# Pairing an antibody with a proline-rich, acidic patch on a bacterial mannose-6-phosphate isomerase

The target is a bacterial mannose-6-phosphate isomerase of the cupin superfamily, an enzyme that interconverts mannose-6-phosphate and fructose-6-phosphate. The chemical problem is a mixed surface: loops rich in proline, with a methionine nearby, offer greasy contacts but few side-chain hydrogen bonds, while acidic residues and a tyrosine next to them call for polar or charged partners. An antibody has to satisfy both at once.

Everything below, structures and outcomes alike, is computed: the effects are read from predicted models scored at the interface, not measured at the bench.

Target: MSEAVVSPVQRVRTVPKPWGHEEIFALVEGRFCGKTLHVKAGHSLSLQYHEVKEEVIAVQSGNALVEVGPDATALTELRLGPGDSLHLPPGMVHRVTAIDDLVLLEASTTELDDVVRLEDRYGREGTSAP

Starting antibody, heavy then light variable domain: VH: QVQLVQSGAEVKKPGASVKVSCKASGYTFTSYGISWVRQAPGQGLEWMGVIYSDGITGYAQKLQGRVTMTTDTSTSTAYMELRSLRSDDTAVYYCARALKAAMDVWGQGTTVTVSS VL: DIQMTQSPSSLSASVGDRVTITCRASEDIDKELSWYQQKPGKAPKLLIYAADNLETGVPSRFSGSGSGTDFTLTISSLQPEDFATYYCQQRKARWTFGQGTKLEIK

The predicted pose of the binder on its target:
């Protein structure tokens, strides 16, 4: 009698980014996605929103300046430190800037390519490119 | 079924305030913004502002300082308050759910009449 | 604010006609534009979002196109139920509407 057992243990997937990298530690398609984002001090994510993707970000370590609003002309600045979290519903324009070396946790829905970039320091405006 | 149900018609005098409610059902209220739009008799649509349940707002420039939008997540209700009313604030006031950079579900409208 | 100018302000057309309504933004809004239909006494209804995406349940005779400052709503074969006023709206900054286009059948 032989039983083939497939290991359920998977390696975390790393995605390089211009500002650092992200680690996708959970992906159950159509249900949820979990990421850790490592953002180098002084770097920023794009000013962006999602059409369908809903997310919450939380600071694990470091400090973030987060701009949020319904559009780019109505941004509120928030300072997030360890233990703080912020809900980013679909359509909410946001930008995260690392004040120092920043580790963010992200929980989201699974629309990974759903990014509308309004501004980007790294030349990715109007794209969903990594 | 996604639905937005607004409070009833209001008659106000100049200088007063009005607060219109918009009760949402059939979806996760905190996942979307609520936008407010008004339409004066015989006129086009005028965007007033948007609110998300965490208190983040954006207001039309001409209404800045006169309008306040709030939500009550326990009742899934959005509110729009317009202060210092003038006769040209007479309009039908709509709420709408903000999705995909658009307003996909609309309330039935609330008529506000401002007359001396 | 970004001004949205619609053309024409009104038009008459026959059932079966192709109808085109245009919207011009005073500055570049990329594809941050939606189209709405409003019938008398009713709330507006979303037709097109992000310039060219058809909302679920909207008939395929409706289409949108454009990017930047110039946008078009097209009805490929006009039906009697398409009598309405049509509005464009930009959502790049303070979500302003165009002044509307009244479409009259016949």
């Amino acid at each position: 009698m032989s039983e083939a057992v497939v290991s359920p243990v998977q390696r975390v997937r790393t995605v390089p980014k211009p500002w650092g990298h992200e680690e996708i530690f959970a992906l159950v398609e159509g249900r949820f996605c979990g990421k850790t984002l490592h953002v180098k001090a002084g770097h920023s994510l794009s000013l962006q929103y999602h059409e369908v993707k809903e997310e919450v970000i939380a600071v694990q370590s470091g400090n973030a300046l987060v701009e949020v609003g319904p559009d780019a002309t109505a941004l509120t600045e928030l300072r997030l430190g360890p233990g703080d979290s912020l809900h980013l519903p679909p359509g909410m324009v946001h930008r995260v800037t690392a004040i120092d070396d920043l580790v963010l946790l992200e929980a989201s829905t699974t629309e990974l390519d759903d990014v509308v970039r309004l501004e980007d320091r790294y030349g990715r405006e109007g794209t969903s490119a990594p | 079924q996604v639905q937005l149900v607004q409070s009833g018609a209001e008659v106000k005098k100049p200088g007063a305030s009005v607060k219109v409610s918009c009760k949402a059902s059939g979806y996760t209220f905190t996942s979307y913004g609520i936008s407010w739009v008004r339409q004066a008799p015989g006129q086009g649509l005028e965007w007033m502002g948007v609110i998300y349940s965490d208190g983040i707002t954006g207001y039309a420039q001409k209404l800045q300082g006169r309008v306040t939008m709030t939500t009550d997540t326990s009742t899934s209700t959005a509110y729009m308050e317009l202060r210092s009313l003038r006769s040209d604030d007479t309009a039908v006031y709509y709420c709408a759910r903000a999705l995909k950079a658009a307003m996909d579900v609309w309330g039935q409208g609330t008529t506000v009449t401002v007359s001396s | 604010d970004i001004q949205m100018t619609q053309s024409p302000s009104s038009l008459s057309a026959s059932v079966g006609d192709r109808v085109t309504i245009t919207c011009r933004a005073s500055e570049d809004i990329d594809k941050e534009l939606s189209w709405y239909q409003q019938k008398p006494g009713k709330a507006p209804k979303l037709l097109i979002y992000a310039a060219d995406n058809l909302e679920t349940g909207v008939p395929s005779r409706f289409s949108g196109s454009g990017s930047g400052t110039d946008f078009t709503l097209t009805i490929s074969s006009l039906q009697p139920e398409d009598f309405a006023t049509y509005y464009c709206q930009q959502r790049k900054a303070r979500w302003t509407f165009g002044q509307g286009t009244k479409l009259e059948i016949k």

Numbering runs sequentially along each chain. In the starting model, heavy Tyr52 and Ile56 (CDR-H2) cover the greasy part, with Tyr52 against target Pro70, Pro89 and Met92. Heavy Ser31 (CDR-H1) hydrogen-bonds to target Glu54, and light Glu32 (CDR-L1) to target Tyr49. The backbone of light Arg94 (CDR-L3) hydrogen-bonds to target Asp71.

## 1. Heavy Tyr52 to Phe, light Lys92 to Arg

This pair of substitutions is a predicted gain, and it becomes the current lead. Phe52 keeps the contacts Tyr52 had with target Pro70, Pro89 and Met92, so the ring seems to matter more there than the hydroxyl. Light residue 92 (CDR-L3) makes only marginal contact before and after, moving from target Asp71 and Ala72 to Leu118. Heavy Tyr32 and Leu99 now pack on target Pro90, while heavy Val50 lets go of Pro70. The two substitutions can't be credited separately.

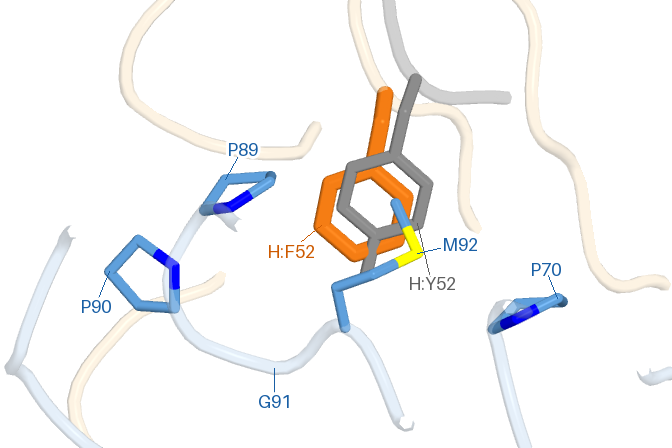
Heavy Tyr52 to Phe, with the old side chain in gray, the new one in orange and target Pro70, Pro89, Pro90, Gly91 and Met92 in blue. Only one of the repeated predictions is pictured each time, with dashes for its possible hydrogen bonds; the description keeps to bonds found in a majority of the models.

## 2. Heavy Ser31 to Gly, Phe52 to Tyr and Thr57 to Ile; light Ala50 to Glu

Together these are predicted to be strongly deleterious, so the lead stands. The model no longer settles on a placement for the antibody. Ser31 had hydrogen-bonded to target Glu54, and glycine has no side chain to do that. Light Ala50 (CDR-L2) sat at the edge of target Glu51, where a second acid is no obvious help. Tyr52 is an unlikely culprit, since the starting design carried it, but the set doesn't isolate a cause.

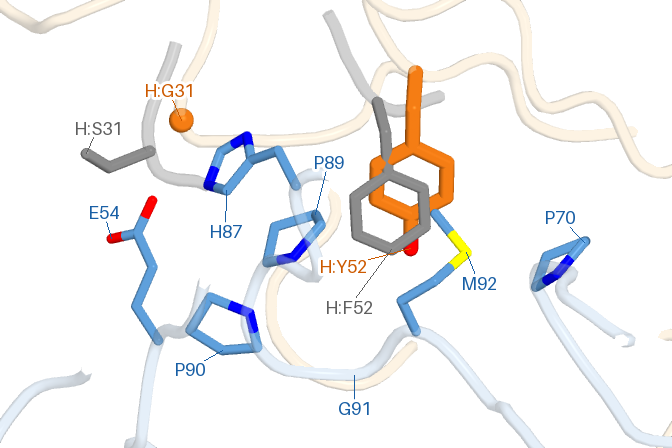
Heavy Phe52 to Tyr and Ser31 to Gly, near target Glu54, Pro70, His87, Pro89, Pro90, Gly91 and Met92.

## 3. Heavy Tyr32 to Leu

Made alone, this substitution is superior by the score and gives a new current lead. Residue 32, in CDR-H1, packs on target Pro90 both before and after. Leucine is smaller and purely aliphatic, which may suit a proline surface better than a phenol, though the contacts themselves don't show why.

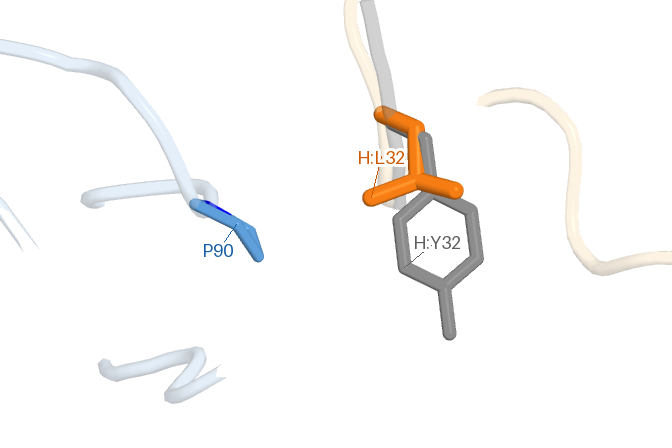
Heavy Tyr32 to Leu beside target Pro90.

## 4. Heavy Ser31 to Arg and Leu99 to His; light Asp30 to Ser and Arg91 to His

The candidate is far less likely to bind, by the model, and is dropped. Three of the four positions were doing real work: Ser31 hydrogen-bonded to target Glu54, heavy Leu99 (CDR-H3) packed on target Val52 and Pro90, and the side chain of light Arg91 (CDR-L3) packed on target Tyr49 and hydrogen-bonded to the backbone of Pro70 and Gly91. Putting a polar histidine in place of greasy Leu99 is one plausible cost among several. Light Asp30 only grazed target Gly126.

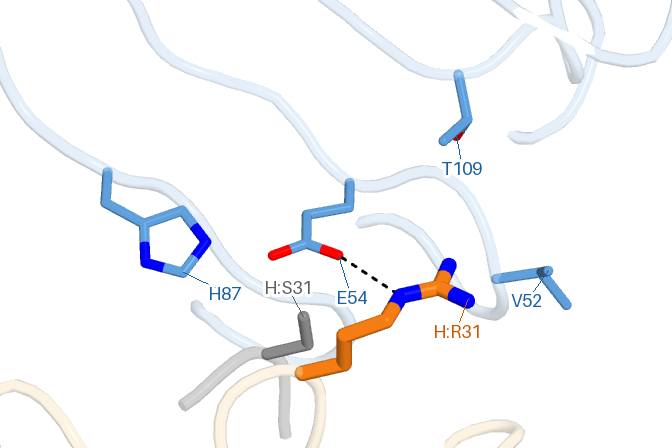
Heavy Ser31 to Arg, with target Val52, Glu54, His87 and Thr109.

## 5. Heavy Thr30 to Val, Leu32 to Tyr and Gly58 to Asp; light Arg94 to Lys

A large predicted loss follows, and the lead is unchanged. Tyr32 was tolerated in earlier designs, so it probably doesn't explain a collapse this size by itself. Gly58 (CDR-H2) sits at the edge of target Pro70, next to Asp71, and an added aspartate there may be repelled by that acid. Light residue 94 bonds to Asp71 through its backbone, which lysine also has. The blame remains shared.

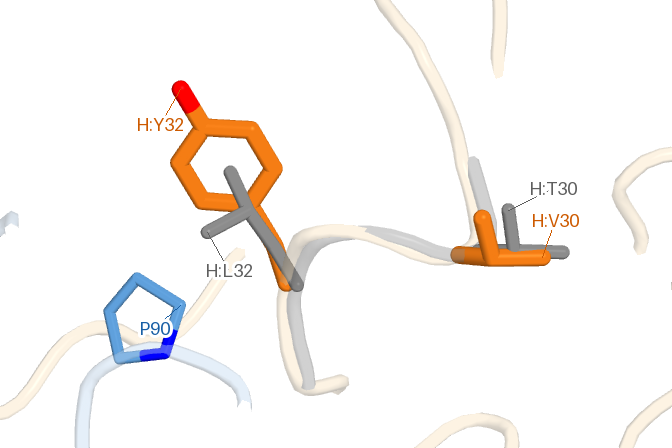
Heavy Leu32 to Tyr and Thr30 to Val, laid onto the earlier design's pose, with target Pro90.

## 6. Heavy Leu32 to Trp; light Asp30 to Glu, Arg91 to Tyr and Ala93 to Pro

This combination is expected to reduce affinity severely, and it is not carried forward. Leu32 had packed on target Pro90, and Arg91 had held target Tyr49 and two backbone groups. Tyrosine at light 91 gives up arginine's positive charge and long reach, a likely weakness. Tryptophan's bulk and proline's stiffness could also contribute, and nothing here separates them.

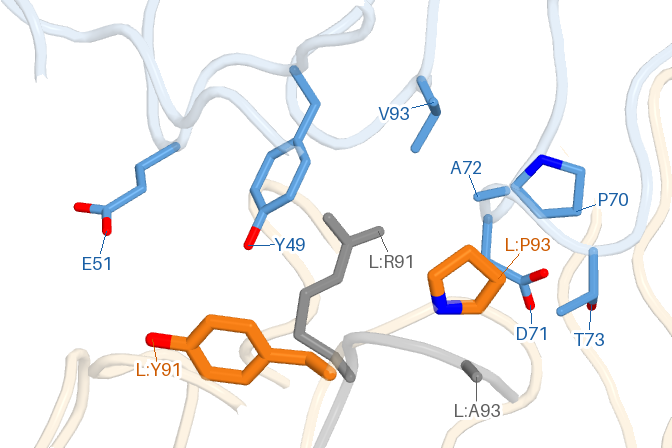
Light Arg91 to Tyr and Ala93 to Pro, laid onto the earlier design's pose, with target Tyr49, Glu51, Pro70, Asp71, Ala72, Thr73 and Val93.

## 7. Heavy Ser31 to Val, light Arg94 to Ser

The pair is inferior by the score, a plain loss rather than a collapse, and the lead holds. Val31 still packs on target Glu54 but can't hydrogen-bond to it through its side chain, which probably leaves the acid poorly matched. Light Ser94 keeps the backbone hydrogen bond to target Asp71, so that contact doesn't account for the drop. Heavy Ile56 also loses its packing on target Gly69.

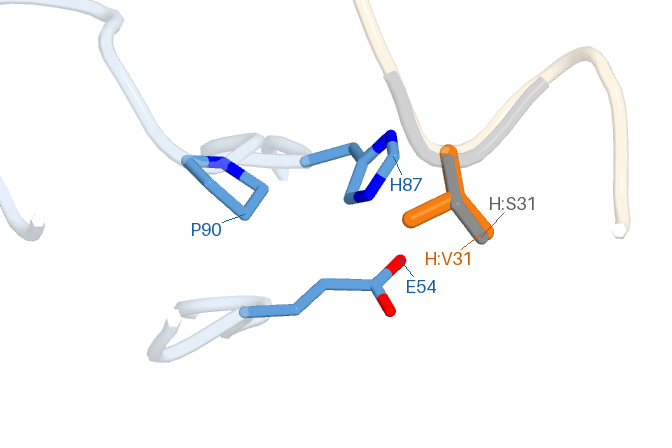
Heavy Ser31 to Val, with target Glu54, His87 and Pro90.

## 8. Heavy Phe52 to Asp and Leu99 to Phe; light Arg91 to Phe

By the model this candidate is much less likely to bind, and the lead stays put. Phe52 had packed on target Pro70, Pro89 and Met92, and a charged aspartate is a poor substitute on so greasy a surface. Light Phe91 also lacks the polar group Arg91 used on the target backbone. Either change could be enough, and the set can't say which.

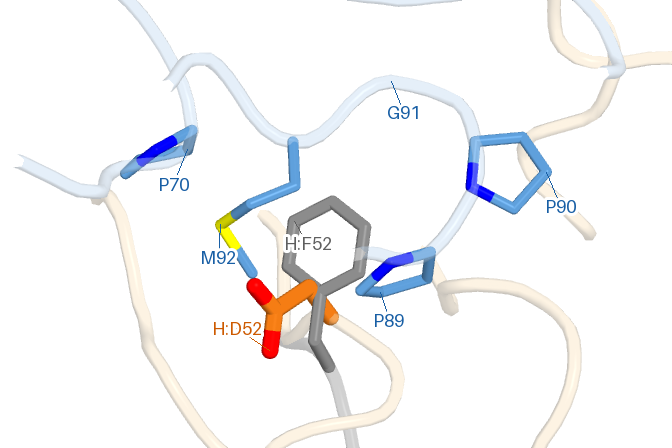
Heavy Phe52 to Asp, laid onto the earlier design's pose, with target Pro70, Pro89, Pro90, Gly91 and Met92.

## 9. Light Arg91 to Tyr

On its own, this substitution is predicted to be highly deleterious, so the lead is kept. Because nothing else changes, the loss belongs to this position. The Arg91 side chain packed on target Tyr49 and hydrogen-bonded to the backbone of Pro70 and Gly91. Tyrosine is aromatic and can hydrogen-bond, but it is uncharged and shaped differently, and it apparently can't replace that combination.

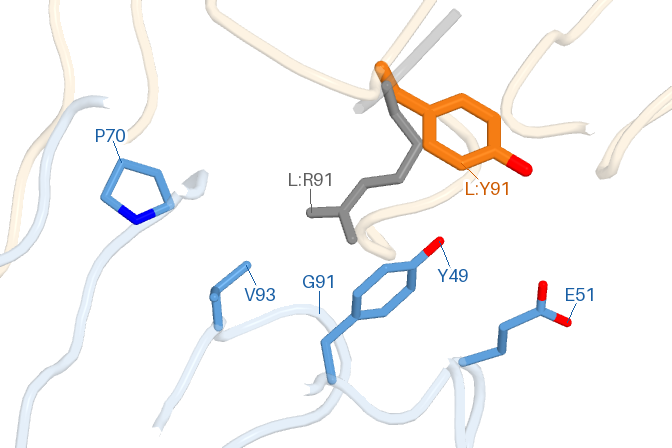
Light Arg91 to Tyr, with target Tyr49, Glu51, Pro70, Gly91 and Val93.

## 10. Light Glu32 to Tyr and Arg91 to Leu

The double substitution brings another large predicted loss, and the lead survives. Glu32 had hydrogen-bonded to and packed on target Tyr49, while Arg91 gripped the same tyrosine and the nearby backbone. Leucine at 91 has no polar group for those bonds, a probable reason for much of the damage. What Tyr32 adds to it is unknown.

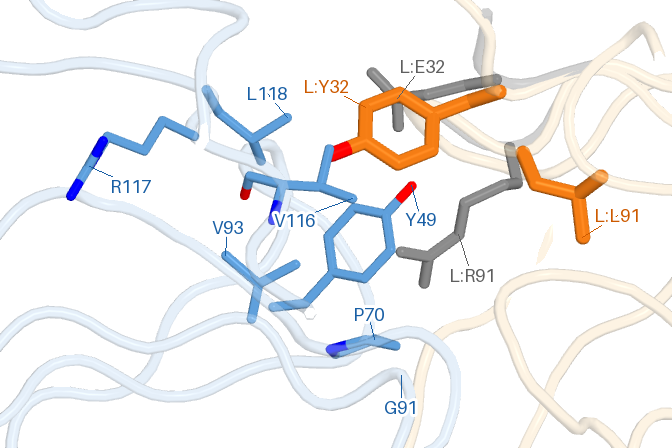
Light Glu32 to Tyr and Arg91 to Leu, laid onto the earlier design's pose, with target Tyr49, Pro70, Gly91, Val93, Val116, Arg117 and Leu118.

## 11. Heavy Phe52 to Tyr and Asp54 to Phe; light Glu32 to Leu and Arg92 to Tyr

The set is expected to reduce affinity, though not drastically, and the lead remains. Tyr52 repeats all the contacts of Phe52, and light Tyr92 gains packing on target Leu118. Light Leu32 still packs on target Tyr49 but can't hydrogen-bond to it through its side chain, which is the clearest deficit. Heavy Phe54 merely brushes target His87, a thin return for a large exposed ring.

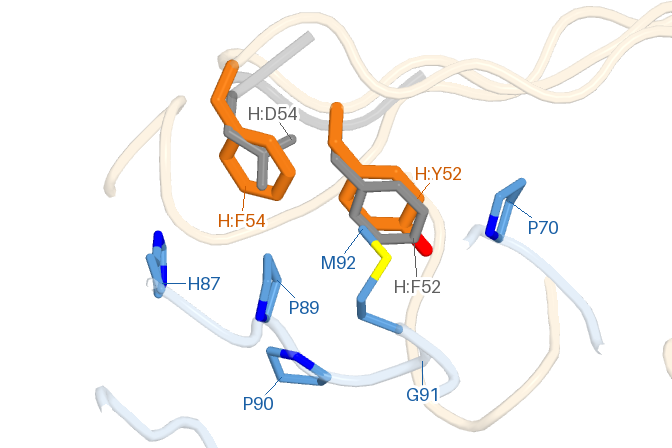
Heavy Phe52 to Tyr and Asp54 to Phe, with target Pro70, His87, Pro89, Pro90, Gly91 and Met92.

## 12. Heavy Ser31 to Thr, Gly58 to Phe and Leu99 to Tyr; light Asp30 to Gly

These four together are predicted to be severely deleterious, leaving the lead as it was. Threonine keeps a hydroxyl, so a missing polar group can't be the complaint at 31. Large rings replace glycine at 58 and leucine at 99, and crowding is a reasonable suspicion, but the old contacts don't identify the cause.

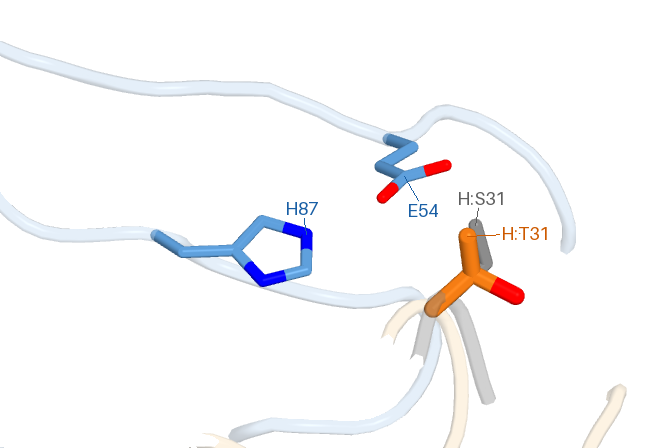
Heavy Ser31 to Thr, with target Glu54 and His87.

## 13. Heavy Ser31 to Arg; light Asp30 to Ala and Tyr49 to Ile

Here too the predicted loss is large, and the lead goes on unchanged. Arginine's charge should suit target Glu54, so charge doesn't explain the result; its size might. Light Tyr49, a framework residue, only grazed target Glu51, and light Asp30 barely reached Gly126. The contacts leave the failure largely unexplained.

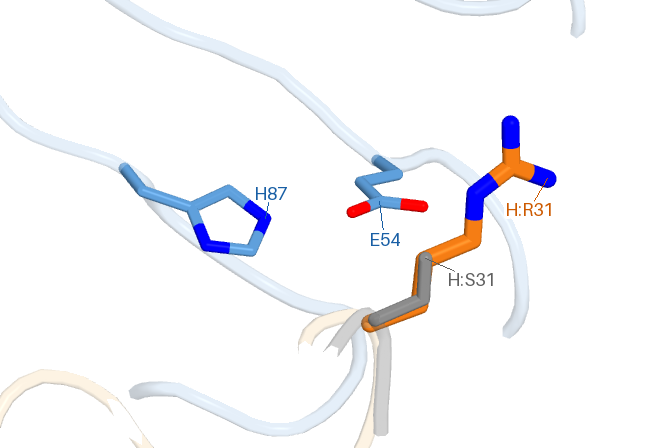
Heavy Ser31 to Arg, with target Glu54 and His87.

## 14. Heavy Thr30 to Gln and Phe52 to Tyr; light Asp30 to Ser and Ala93 to Arg

This combination is predicted to be beneficial and takes over as the current lead. Tyr52 keeps the packing on target Pro70, Pro89 and Met92. Light Arg93 now packs on target Thr73, where alanine made only slight contact, and its longer side chain is the likely reason. In exchange, the backbone of light Arg94 loses its hydrogen bond to target Asp71. Gln30 still only skims target His87, and light Ser30 touches nothing steadily. The gain belongs to the set.

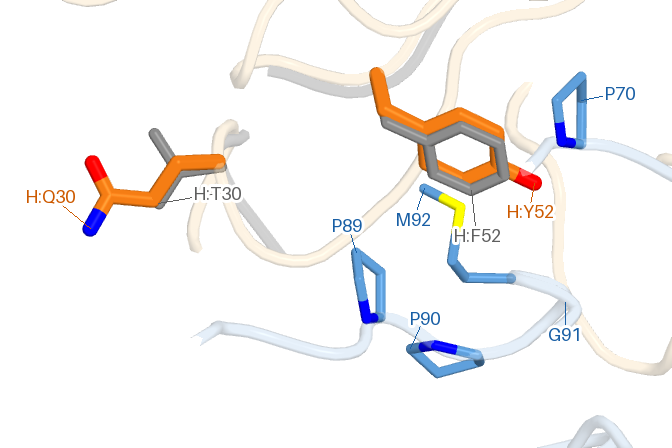
Heavy Phe52 to Tyr and Thr30 to Gln, with target Pro70, Pro89, Pro90, Gly91 and Met92.

## 15. Heavy Tyr52 to Leu; light Glu32 to Leu, Tyr49 to Phe and Arg91 to Thr

The model rates this candidate far less likely to bind, so the lead stays. It alters three working contacts at once: Tyr52 on the proline and methionine surface, Glu32 on target Tyr49, and Arg91 on Tyr49 and the Gly91 backbone. Threonine is much shorter than arginine and uncharged, so it probably can't do the same job. The share owed to each change is unresolved.

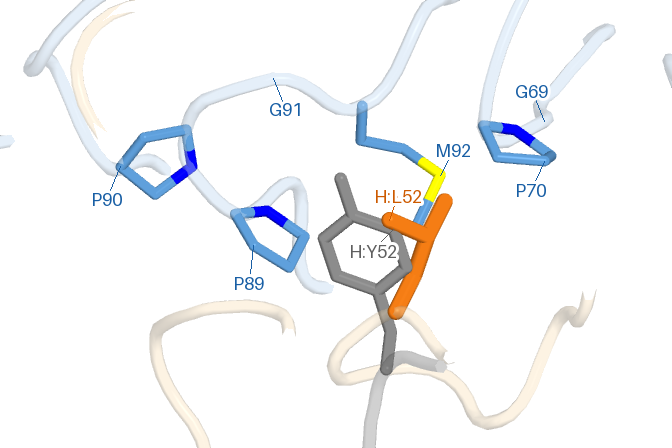
Heavy Tyr52 to Leu, laid onto the earlier design's pose, with target Gly69, Pro70, Pro89, Pro90, Gly91 and Met92.

## 16. Heavy Asp54 to Gly and Gly58 to Arg; light Trp95 to Phe

The trio is a predicted gain and becomes the current lead. Heavy Arg58 forms a salt bridge with target Asp71, hydrogen-bonds to Thr73 and packs on Pro70, Asp71 and Ala74, where glycine made almost no contact. Opposite charges make this the most plausible source of the improvement, though it is not isolated. Light Phe95 packs on Asp71, and the Arg94 backbone bond to Asp71 returns. Removing heavy Asp54 costs only a faint touch on target Met92.

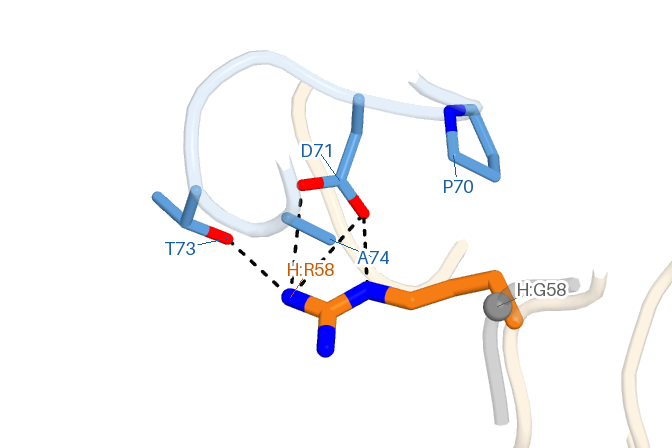
Heavy Gly58 to Arg, with target Pro70, Asp71, Thr73 and Ala74.

## The final design

The last lead is the best overall, and its predicted improvement over the starting antibody is large. Relative to the start it carries heavy Gln30, Leu32, Gly54 and Arg58, and light Ser30, Arg92, Arg93 and Phe95. Heavy 52 is tyrosine again.

Final antibody, heavy then light variable domain: VH: QVQLVQSGAEVKKPGASVKVSCKASGYTFQSLGISWVRQAPGQGLEWMGVIYSGGITRYAQKLQGRVTMTTDTSTSTAYMELRSLRSDDTAVYYCARALKAAMDVWGQGTTVTVSS VL: DIQMTQSPSSLSASVGDRVTITCRASEDISKELSWYQQKPGKAPKLLIYAADNLETGVPSRFSGSGSGTDFTLTISSLQPEDFATYYCQQRRRRFTFGQGTKLEIK

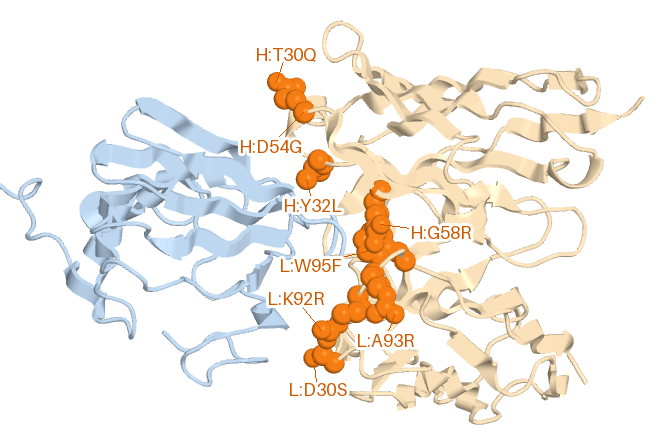
The whole final complex, target in pale blue and antibody in pale orange, with side chains that differ from the start as orange spheres.

## What this target wants from a binder

The predictions favor an aromatic side chain at heavy 52, against target Pro70, Pro89 and Met92. Tyrosine and phenylalanine both serve, while aspartate and leucine appear only in failed combinations. Leucine is favored at heavy 32, facing Pro90, and its gain over tyrosine was seen in isolation. Heavy Leu99 is best left alone: histidine, phenylalanine and tyrosine all came with large losses, always in company.

Light Arg91 is the clearest requirement. Tyrosine alone there is heavily penalized, and every other replacement sat in a losing set. Keep light Glu32 for its hydrogen bond to target Tyr49, and heavy Ser31 for its bond to Glu54. No substitute at either position appeared in an improved design, though none was tested alone.

Around target Asp71, the predictions favor positive charge: arginine at heavy 58 and light 93 both arrived in improved sets. Avoid adding acids near Asp71, and be wary of large rings at heavy 58, with the caution that those failures were also shared with other changes.